# Reading a nanobody interface on a Capnocytophaga virulence protein

Target sequence: MFAVSFDFSISDLKEYYGDPYHKAYFDMRNIMVKYGFVWIQGSTYVTRNEDMSVLFDLFKELSQTEWVSKSIRDIRAFEMKNWSNFTRQVRNE

Starting nanobody sequence: QVQLQESGGGLVQAGGSLRLSCAASGGSIDAIMSAWFRQAPGKAREFAAGILQSTGSADYEDSVKGRFTISRDNAKNTMYLQMNSLKPEDTAVYYCAAVQFYSREGVKPFRFKLYWGKGTQVTVSS

Predicted starting complex, target first:
Amino acid sequence: MFAVSFDFSISDLKEYYGDPYHKAYFDMRNIMVKYGFVWIQGSTYVTRNEDMSVLFDLFKELSQTEWVSKSIRDIRAFEMKNWSNFTRQVRNE
Amino acid sequence: QVQLQESGGGLVQAGGSLRLSCAASGGSIDAIMSAWFRQAPGKAREFAAGILQSTGSADYEDSVKGRFTISRDNAKNTMYLQMNSLKPEDTAVYYCAAVQFYSREGVKPFRFKLYWGKGTQVTVSS
């Protein structure tokens, strides 16, 4: 499955997205969901779609979305076999 | 200005082979992903093959799987598409594409960008 993780510059969000800049994270989520990505943690999203074309289509839209392209500090894509949530186990719940 | 340029297209008989190349000019592209797309007459531009920079992992459209091989020479900053066992249905304009992200100095100016080549014609005669 593919994963995408990103980081915004908050000063750039305030400049290129505007206020409230927190809404940018919801708008980004809406873009990610459109391409079949689901949120897992922080700014990390995954899809079980095995077609690499979905990554390309996502990055095409992100690059064409001016406030994203001007505000992104770091964005990475990688393949992963599986993931698990161990929060309860680490907390001894 | 950085541009992608394809080469290696042409006319070939069915069952033949071609090797397409995609190189950057006017600078370098530190791509996180590169791909080949194709557009047959009267059809939309469609994904044919892609490669992740970080792992070298490749993926292919089902109709070309086993016949096409995407590769990248990082030293030459060049991507290739080896096309074997060509069919008339492979006739299309082939475009290379690259997604760049450059995070180190990339706070400013903009560093996230999609690049397209101008296309190269591949014609497969029966």
């Amino acid at each position: 499955m593919f994963a995408v993780s990103f980081d915004f510059s908050i000063s750039d969000l305030k400049e290129y997205y505007g206020d409230p800049y927190h809404k940018a994270y919801f708008d980004m989520r809406n873009i990610m969901v459109k391409y079949g990505f689901v949120w897992i943690q922080g700014s990390t999203y995954v899809t079980r779609n095995e077609d690499m074309s979905v990554l390309f289509d996502l990055f095409k839209e992100l690059s064409q979305t001016e406030w994203v392209s001007k505000s992104i500090r770091d964005i990475r894509a990688f393949e992963m076999k599986n993931w698990s949530n161990f929060t309860r186990q680490v907390r001894n719940e | 200005q950085v541009q992608l340029q394809e080469s290696g297209g042409g006319l070939v008989q069915a069952g033949g082979s071609l090797r397409l190349s995609c190189a950057a000019s006017g600078g370098s592209i530190d791509a996180i992903m590169s791909a080949w797309f194709r557009q047959a007459p009267g059809k939309a531009r469609e994904f044919a093959a892609g490669i992740l920079q970080s792992t070298g992992s490749a993926d292919y459209e089902d109709s070309v799987k086993g016949r096409f091989t995407i590769s990248r020479d990082n030293a030459k900053n060049t991507m290739y598409l080896q096309m074997n066992s060509l069919k008339p249905e492979d006739t299309a304009v082939y475009y290379c594409a690259a997604v760049q992200f450059y995070s180190r100095e990339g706070v400013k100016p903009f560093r996230f960008k999609l690049y397209w080549g101008k296309g190269t014609q591949v014609t497969v005669s029966s």

The target is a Capnocytophaga virulence protein, possibly one domain of it. The site spans a helical face around Phe56 and Phe59 and a strand from Arg73 to Glu79. Nanobody residues are numbered sequentially, without an antibody scheme. Every structure and binding outcome here comes from computation, not experiment. The starting design, our first lead, has no reliable placement on the target.

## L52D + G106I

Q: What happens with an acid in CDR2 and a branched side chain in CDR3?

A: The variant comes out behind in the prediction. It loses a hydrophobic leucine and a flexible glycine, but neither version docks reliably, so contacts cannot explain the result.

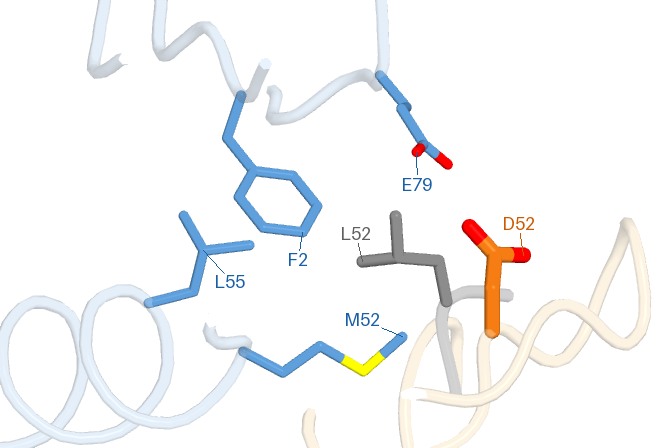
L52D near target Phe2, Met52, Leu55 and Glu79, with the old side chain gray, the new one orange and target residues blue. Here and below, any dashes link polar atoms that lie close in one sampled model; a bond that most other predictions lack is treated as absent in the text.

## M33I + L114S

Q: How do isoleucine in CDR1 and serine in CDR3 fare?

A: They are predicted to diminish binding. Isoleucine is less adaptable than methionine, and serine offers little nonpolar surface, though without a settled pose either explanation is speculative.

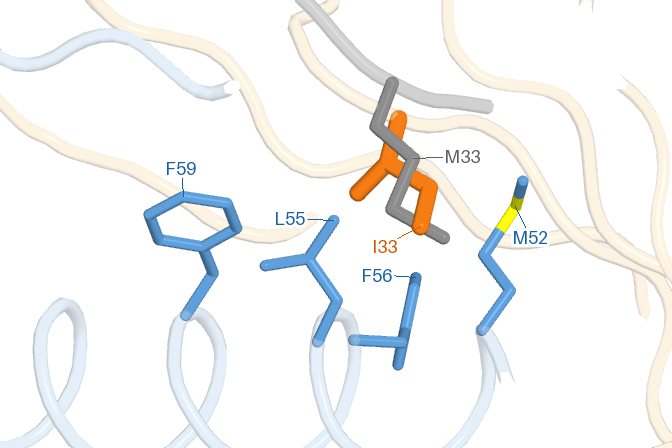
M33I with target Met52, Leu55, Phe56 and Phe59.

## L52F + V107P + F110V + F112L

Q: What follows from reshaping nonpolar side chains in CDR2 and CDR3?

A: The prediction is about level, so the current lead stays. A pose does emerge: binder Phe52 rests against target Phe2, Met52, Leu55 and Glu79, and binder Leu112 meets target Leu62. Binder Val110 only grazes target Ser69, while binder Pro107 makes no lasting contact.

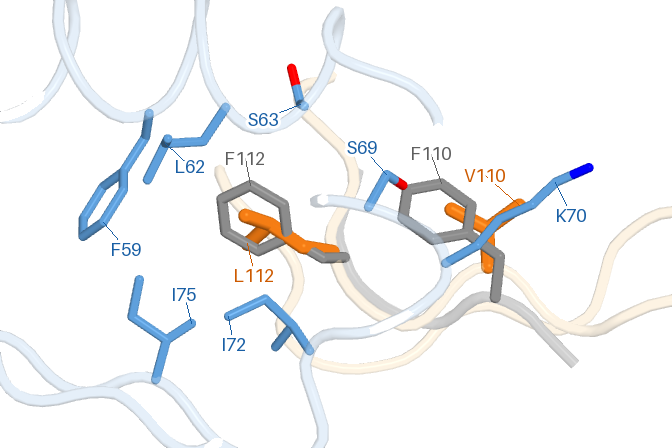
F112L and F110V with target Leu62, Ser63, Ser69 and Lys70.

## A35R + S57P + D59A + F101A

Q: What does this mix across all three CDRs do?

A: It underperforms in silico. It adds a bulky cation, constrains the CDR2 backbone, and removes an acid and an aromatic ring. No dependable pose shows which matters.

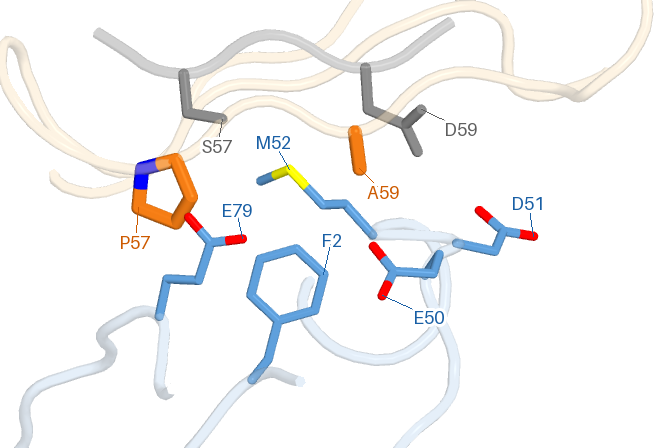
D59A and S57P with target Asp51, Met52 and Glu79.

## G50Y + A58I

Q: How does CDR2 respond to larger side chains?

A: Predicted binding diminishes. Replacing glycine and alanine demands extra room, so crowding is conceivable, but the placement remains uncertain.

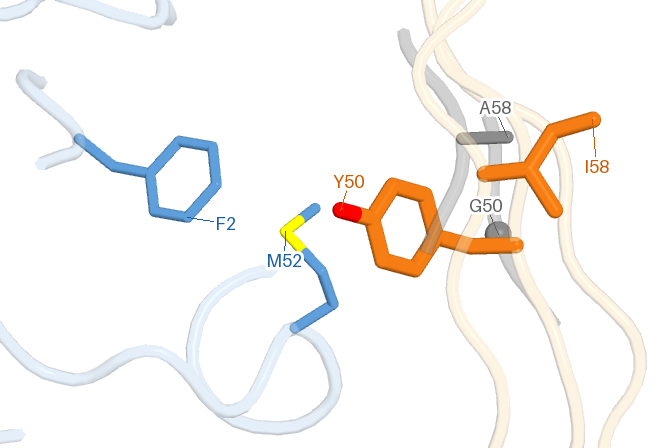
G50Y and A58I with target Phe2 and Met52.

## S103M + F112R

Q: What about methionine and arginine in CDR3?

A: This pair falls behind in the prediction. A small polar group becomes greasy and an aromatic ring becomes a cation, with no trustworthy contacts to interpret.

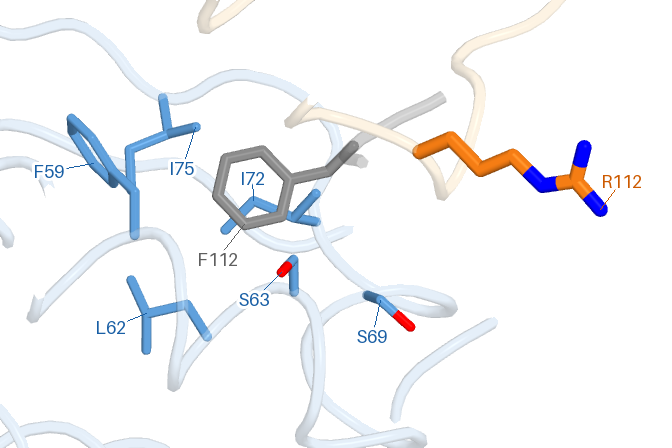
F112R with target Phe59, Leu62, Ser63 and Ile75.

## F101W + L114N

Q: What comes of pairing a larger ring with a polar amide in CDR3?

A: The current lead outperforms this variant in silico. The nanobody still finds no clear position, leaving the cause open.

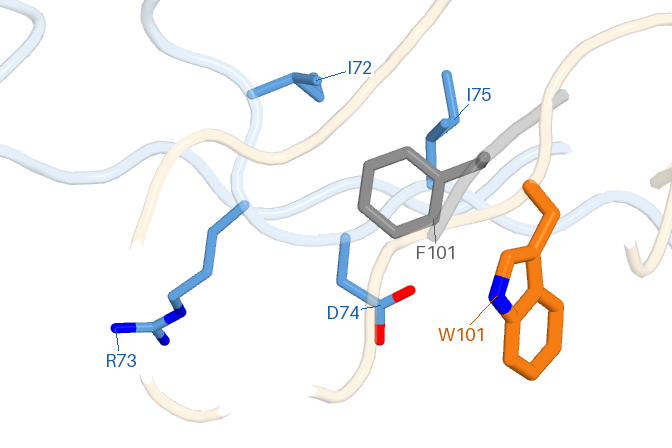
F101W with target Ile72, Arg73, Asp74 and Ile75.

## I32F + T55E + F112Y + L114F

Q: How do aromatic changes in CDR1 and CDR3 fare alongside a CDR2 acid?

A: Together they are predicted to diminish binding. Rings can bury considerable surface when they fit, but no convincing interface forms.

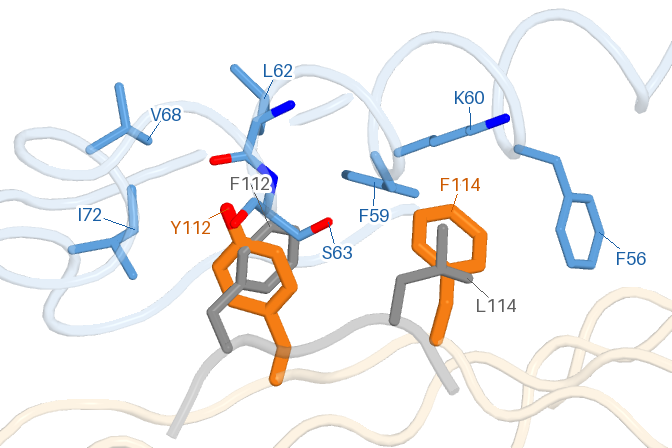
F112Y and L114F with target Phe56, Phe59, Lys60 and Leu62.

## S54I + S103G + F112H + L114F

Q: What if two serines are replaced while CDR3 takes histidine and phenylalanine?

A: The variant underperforms in silico, with its pose unresolved. Binder Phe114 recurs from the previous variant, but its own effect is never isolated.

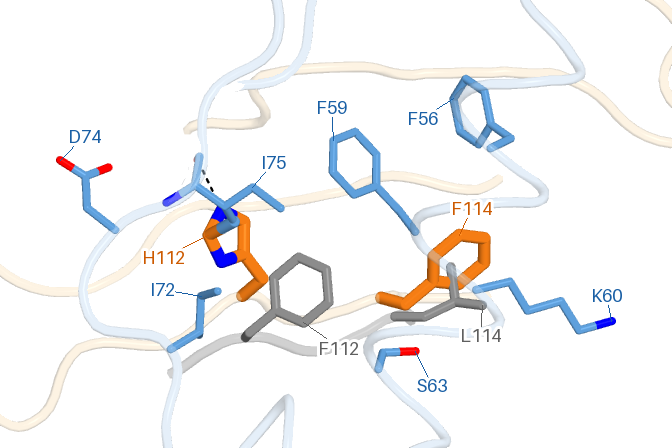
F112H and L114F with target Phe56, Phe59, Lys60 and Ser63.

## K108S + L114Y

Q: What results when CDR3 gives up a positive charge and acquires a tyrosine?

A: The pair comes out behind in the prediction, again without reliable docking. Serine, asparagine, phenylalanine and tyrosine at binder position 114 have now all accompanied losses, hinting at a preference for leucine.

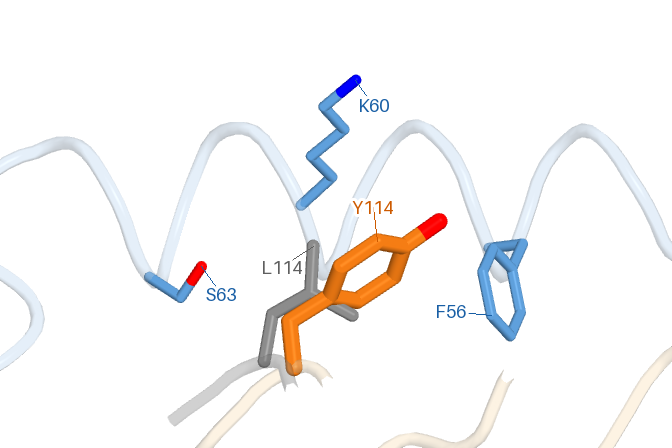
L114Y with target Phe56, Lys60 and Ser63.

## F110H + F112L

Q: What happens when two CDR3 phenylalanines become histidine and leucine?

A: The variant is predicted to boost binding greatly and becomes the current lead. A defined interface appears. Binder His110 lies against target Glu66 and Lys70 and hydrogen-bonds to Ser69, a polar setting that plausibly suits imidazole better than a phenyl ring. Binder Leu112 nestles against target Leu62, Ser63 and Ser69.

Leu112 also featured in the earlier variant that came out level, so it does not guarantee a gain. The credit belongs to the pair.

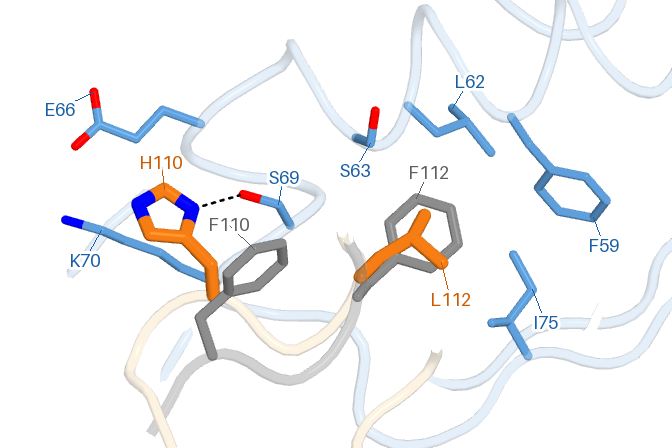
F112L and F110H with target Leu62, Ser63, Glu66, Ser69 and Lys70.

## G50Y + P109H

Q: How do tyrosine in CDR2 and histidine in CDR3 affect this lead?

A: Predicted binding drops sharply. In the current lead, binder Gly50 brushes target Met52 and binder Pro109 leans on target Lys70; the variant loses its defined pose. Tyr50 now figures in two losing variants, suggesting limited room there, although the proline replacement could also contribute.

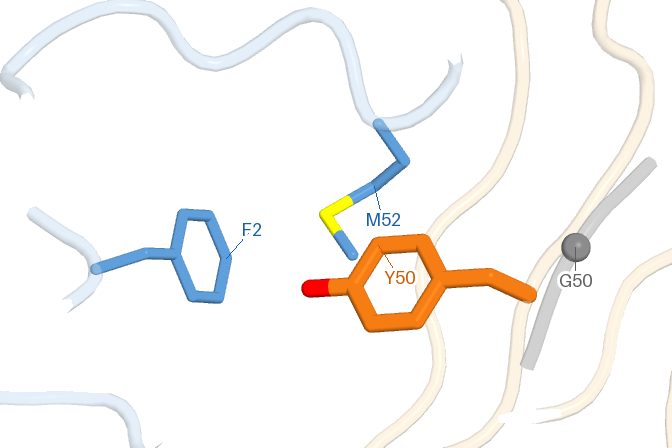
G50Y with target Phe2 and Met52.

## I32Q + S57R + F101L + L112I

Q: What do glutamine, arginine and two aliphatic replacements bring?

A: They come out behind in the prediction. Binder Ile32 packs against target Phe59, whereas Gln32 finds no steady partner. Binder Phe101 spans target Ile72 through Ile75, but Leu101 reaches only Ile75. Binder Leu52 also loses target Leu55, and binder Ser54 loses its hydrogen bond to the target Ala77 backbone.

Binder Arg57 replaces serine's hydrogen bond to target Glu79 with a salt bridge and touches Phe2. Binder Ile112 keeps target Leu62 and Ser63, adding Ile72, Ile75 and a backbone hydrogen bond with Ser69. These additions apparently cannot offset the losses.

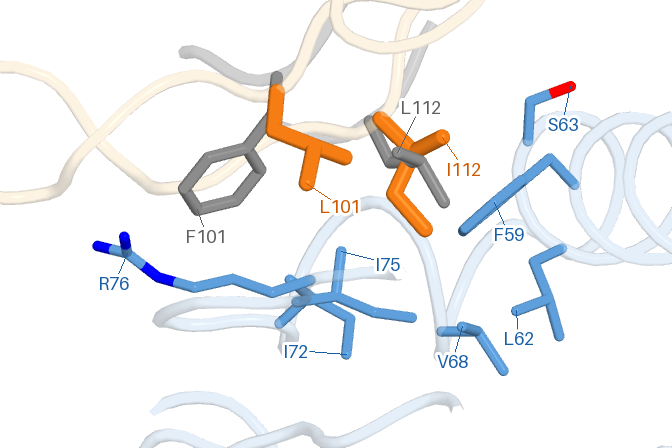
L112I and F101L with target Leu62, Ser63, Ile72 and Ile75.

## V99I + P109V + L112I + L114R

Q: How does CDR3 respond to branched replacements and an arginine?

A: The variant underperforms badly in silico. Binder Ile99 retains valine's contacts with target Phe56 and Phe59, but binder Val109 only skims target Ser69 and Lys70, loosening proline's hold on the latter. Binder Ile112 loses target Leu62 while gaining Ile72 and a backbone hydrogen bond with Ser69.

Binder Arg114, like leucine, lies against target Phe56 and Lys60, but brings positive charge close to that lysine, a likely penalty. New salt bridges, from binder Glu105 to target Arg73 and binder Lys108 to target Glu15, do not rescue the variant.

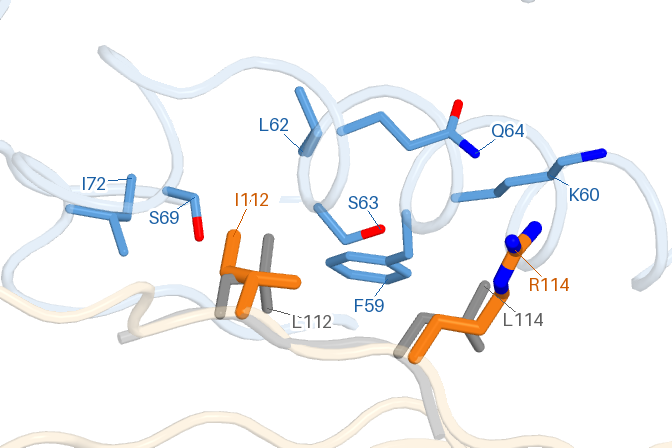
L112I and L114R with target Lys60, Leu62, Ser63 and Ile72.

## L52M + P109Y + L112Y + K113T

Q: What follows from two tyrosines, a methionine and a threonine?

A: The variant falls far behind in the prediction and no longer docks reliably. In the current lead, binder Leu52 covers target Phe2, Met52 and Leu55, while binder Pro109, Leu112 and, lightly, Lys113 meet the target between Leu62 and Lys70. Tyrosines may overcrowd that stretch, though no single change can be blamed.

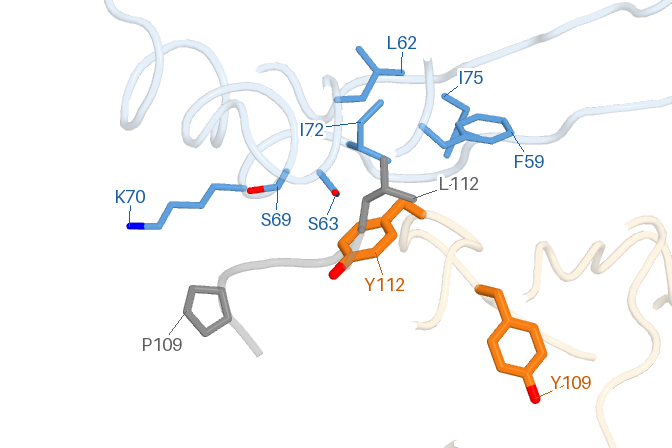
L112Y and P109Y with target Leu62, Ser63, Ser69 and Lys70.

## S54L + T55D + E105P + P109R

Q: What do leucine and aspartate in CDR2 do alongside proline and arginine in CDR3?

A: They outperform the current lead in silico and are all carried forward. Binder Leu54 trades serine's hydrogen bond with the target Ala77 backbone for nonpolar contact with Phe78. Binder Asp55 also meets target Phe78 and hydrogen-bonds to the backbone of Glu79, which threonine merely grazed.

Binder Arg109 leaves proline's partner, target Lys70, to form a salt bridge with Glu15 and to pack and hydrogen-bond with Tyr16. Arginine's reach and charge may supply what histidine, valine and tyrosine could not. Binder position 105 has no steady contact before or after.

Elsewhere, binder Ile32 gains target Ile75, and binder Leu52 gains Ala77 and Phe78. Binder Val99 loses target Phe56, while binder His110 gives up its Ser69 hydrogen bond and Lys70 contact.

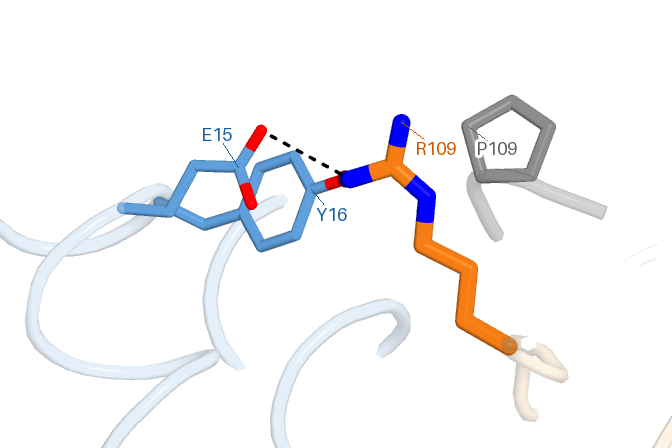
P109R with target Glu15 and Tyr16, the old binder overlaid on the new pose.

## The final design

Final nanobody sequence: QVQLQESGGGLVQAGGSLRLSCAASGGSIDAIMSAWFRQAPGKAREFAAGILQLDGSADYEDSVKGRFTISRDNAKNTMYLQMNSLKPEDTAVYYCAAVQFYSRPGVKRHRLKLYWGKGTQVTVSS

The best design overall carries S54L + T55D + E105P + P109R + F110H + F112L. It comes out far ahead of the start in the prediction, with a confidently modelled interface.

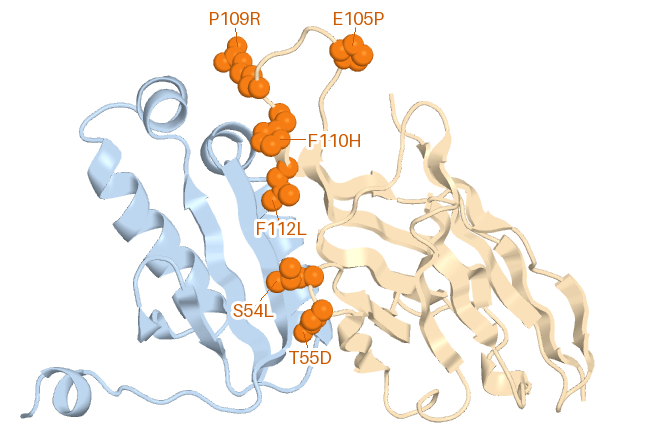
The whole final complex, with the target pale blue, the binder pale orange and side chains differing from the start as orange spheres.

## What this target wants from a binder

The predictions favor a nonpolar core over the target's helical face. Binder Met33, Ala35, Phe37, Ala97, Leu114 and Trp116 surround target Phe56, while binder Ile32, Met33 and Val99 cover target Phe59. Binder Phe47 and Leu52 meet target Met52.

Along the target strand, the favored arrangement has an aromatic at binder position 101 against target Ile72 to Ile75, and leucines at binder 52 and 54 against target Phe78. Binder Leu112 fits among target Leu62, Ser63 and Ile75, its backbone hydrogen-bonding to Ser69.

Polar groups are favored where they find partners: binder Arg109 with target Glu15 and Tyr16, binder His110 with the target Arg73 backbone, and binder Asp55 and Ser57 with target Glu79.

The predictions discourage bulk at binder position 50, rings or arginine at 112, a polar residue at 32, a smaller side chain at 101, and replacing Leu114, particularly with a cation beside target Lys60. Since changes always come in groups, these preferences are inferences. Together they suggest preserving the nonpolar fit before adding salt bridges.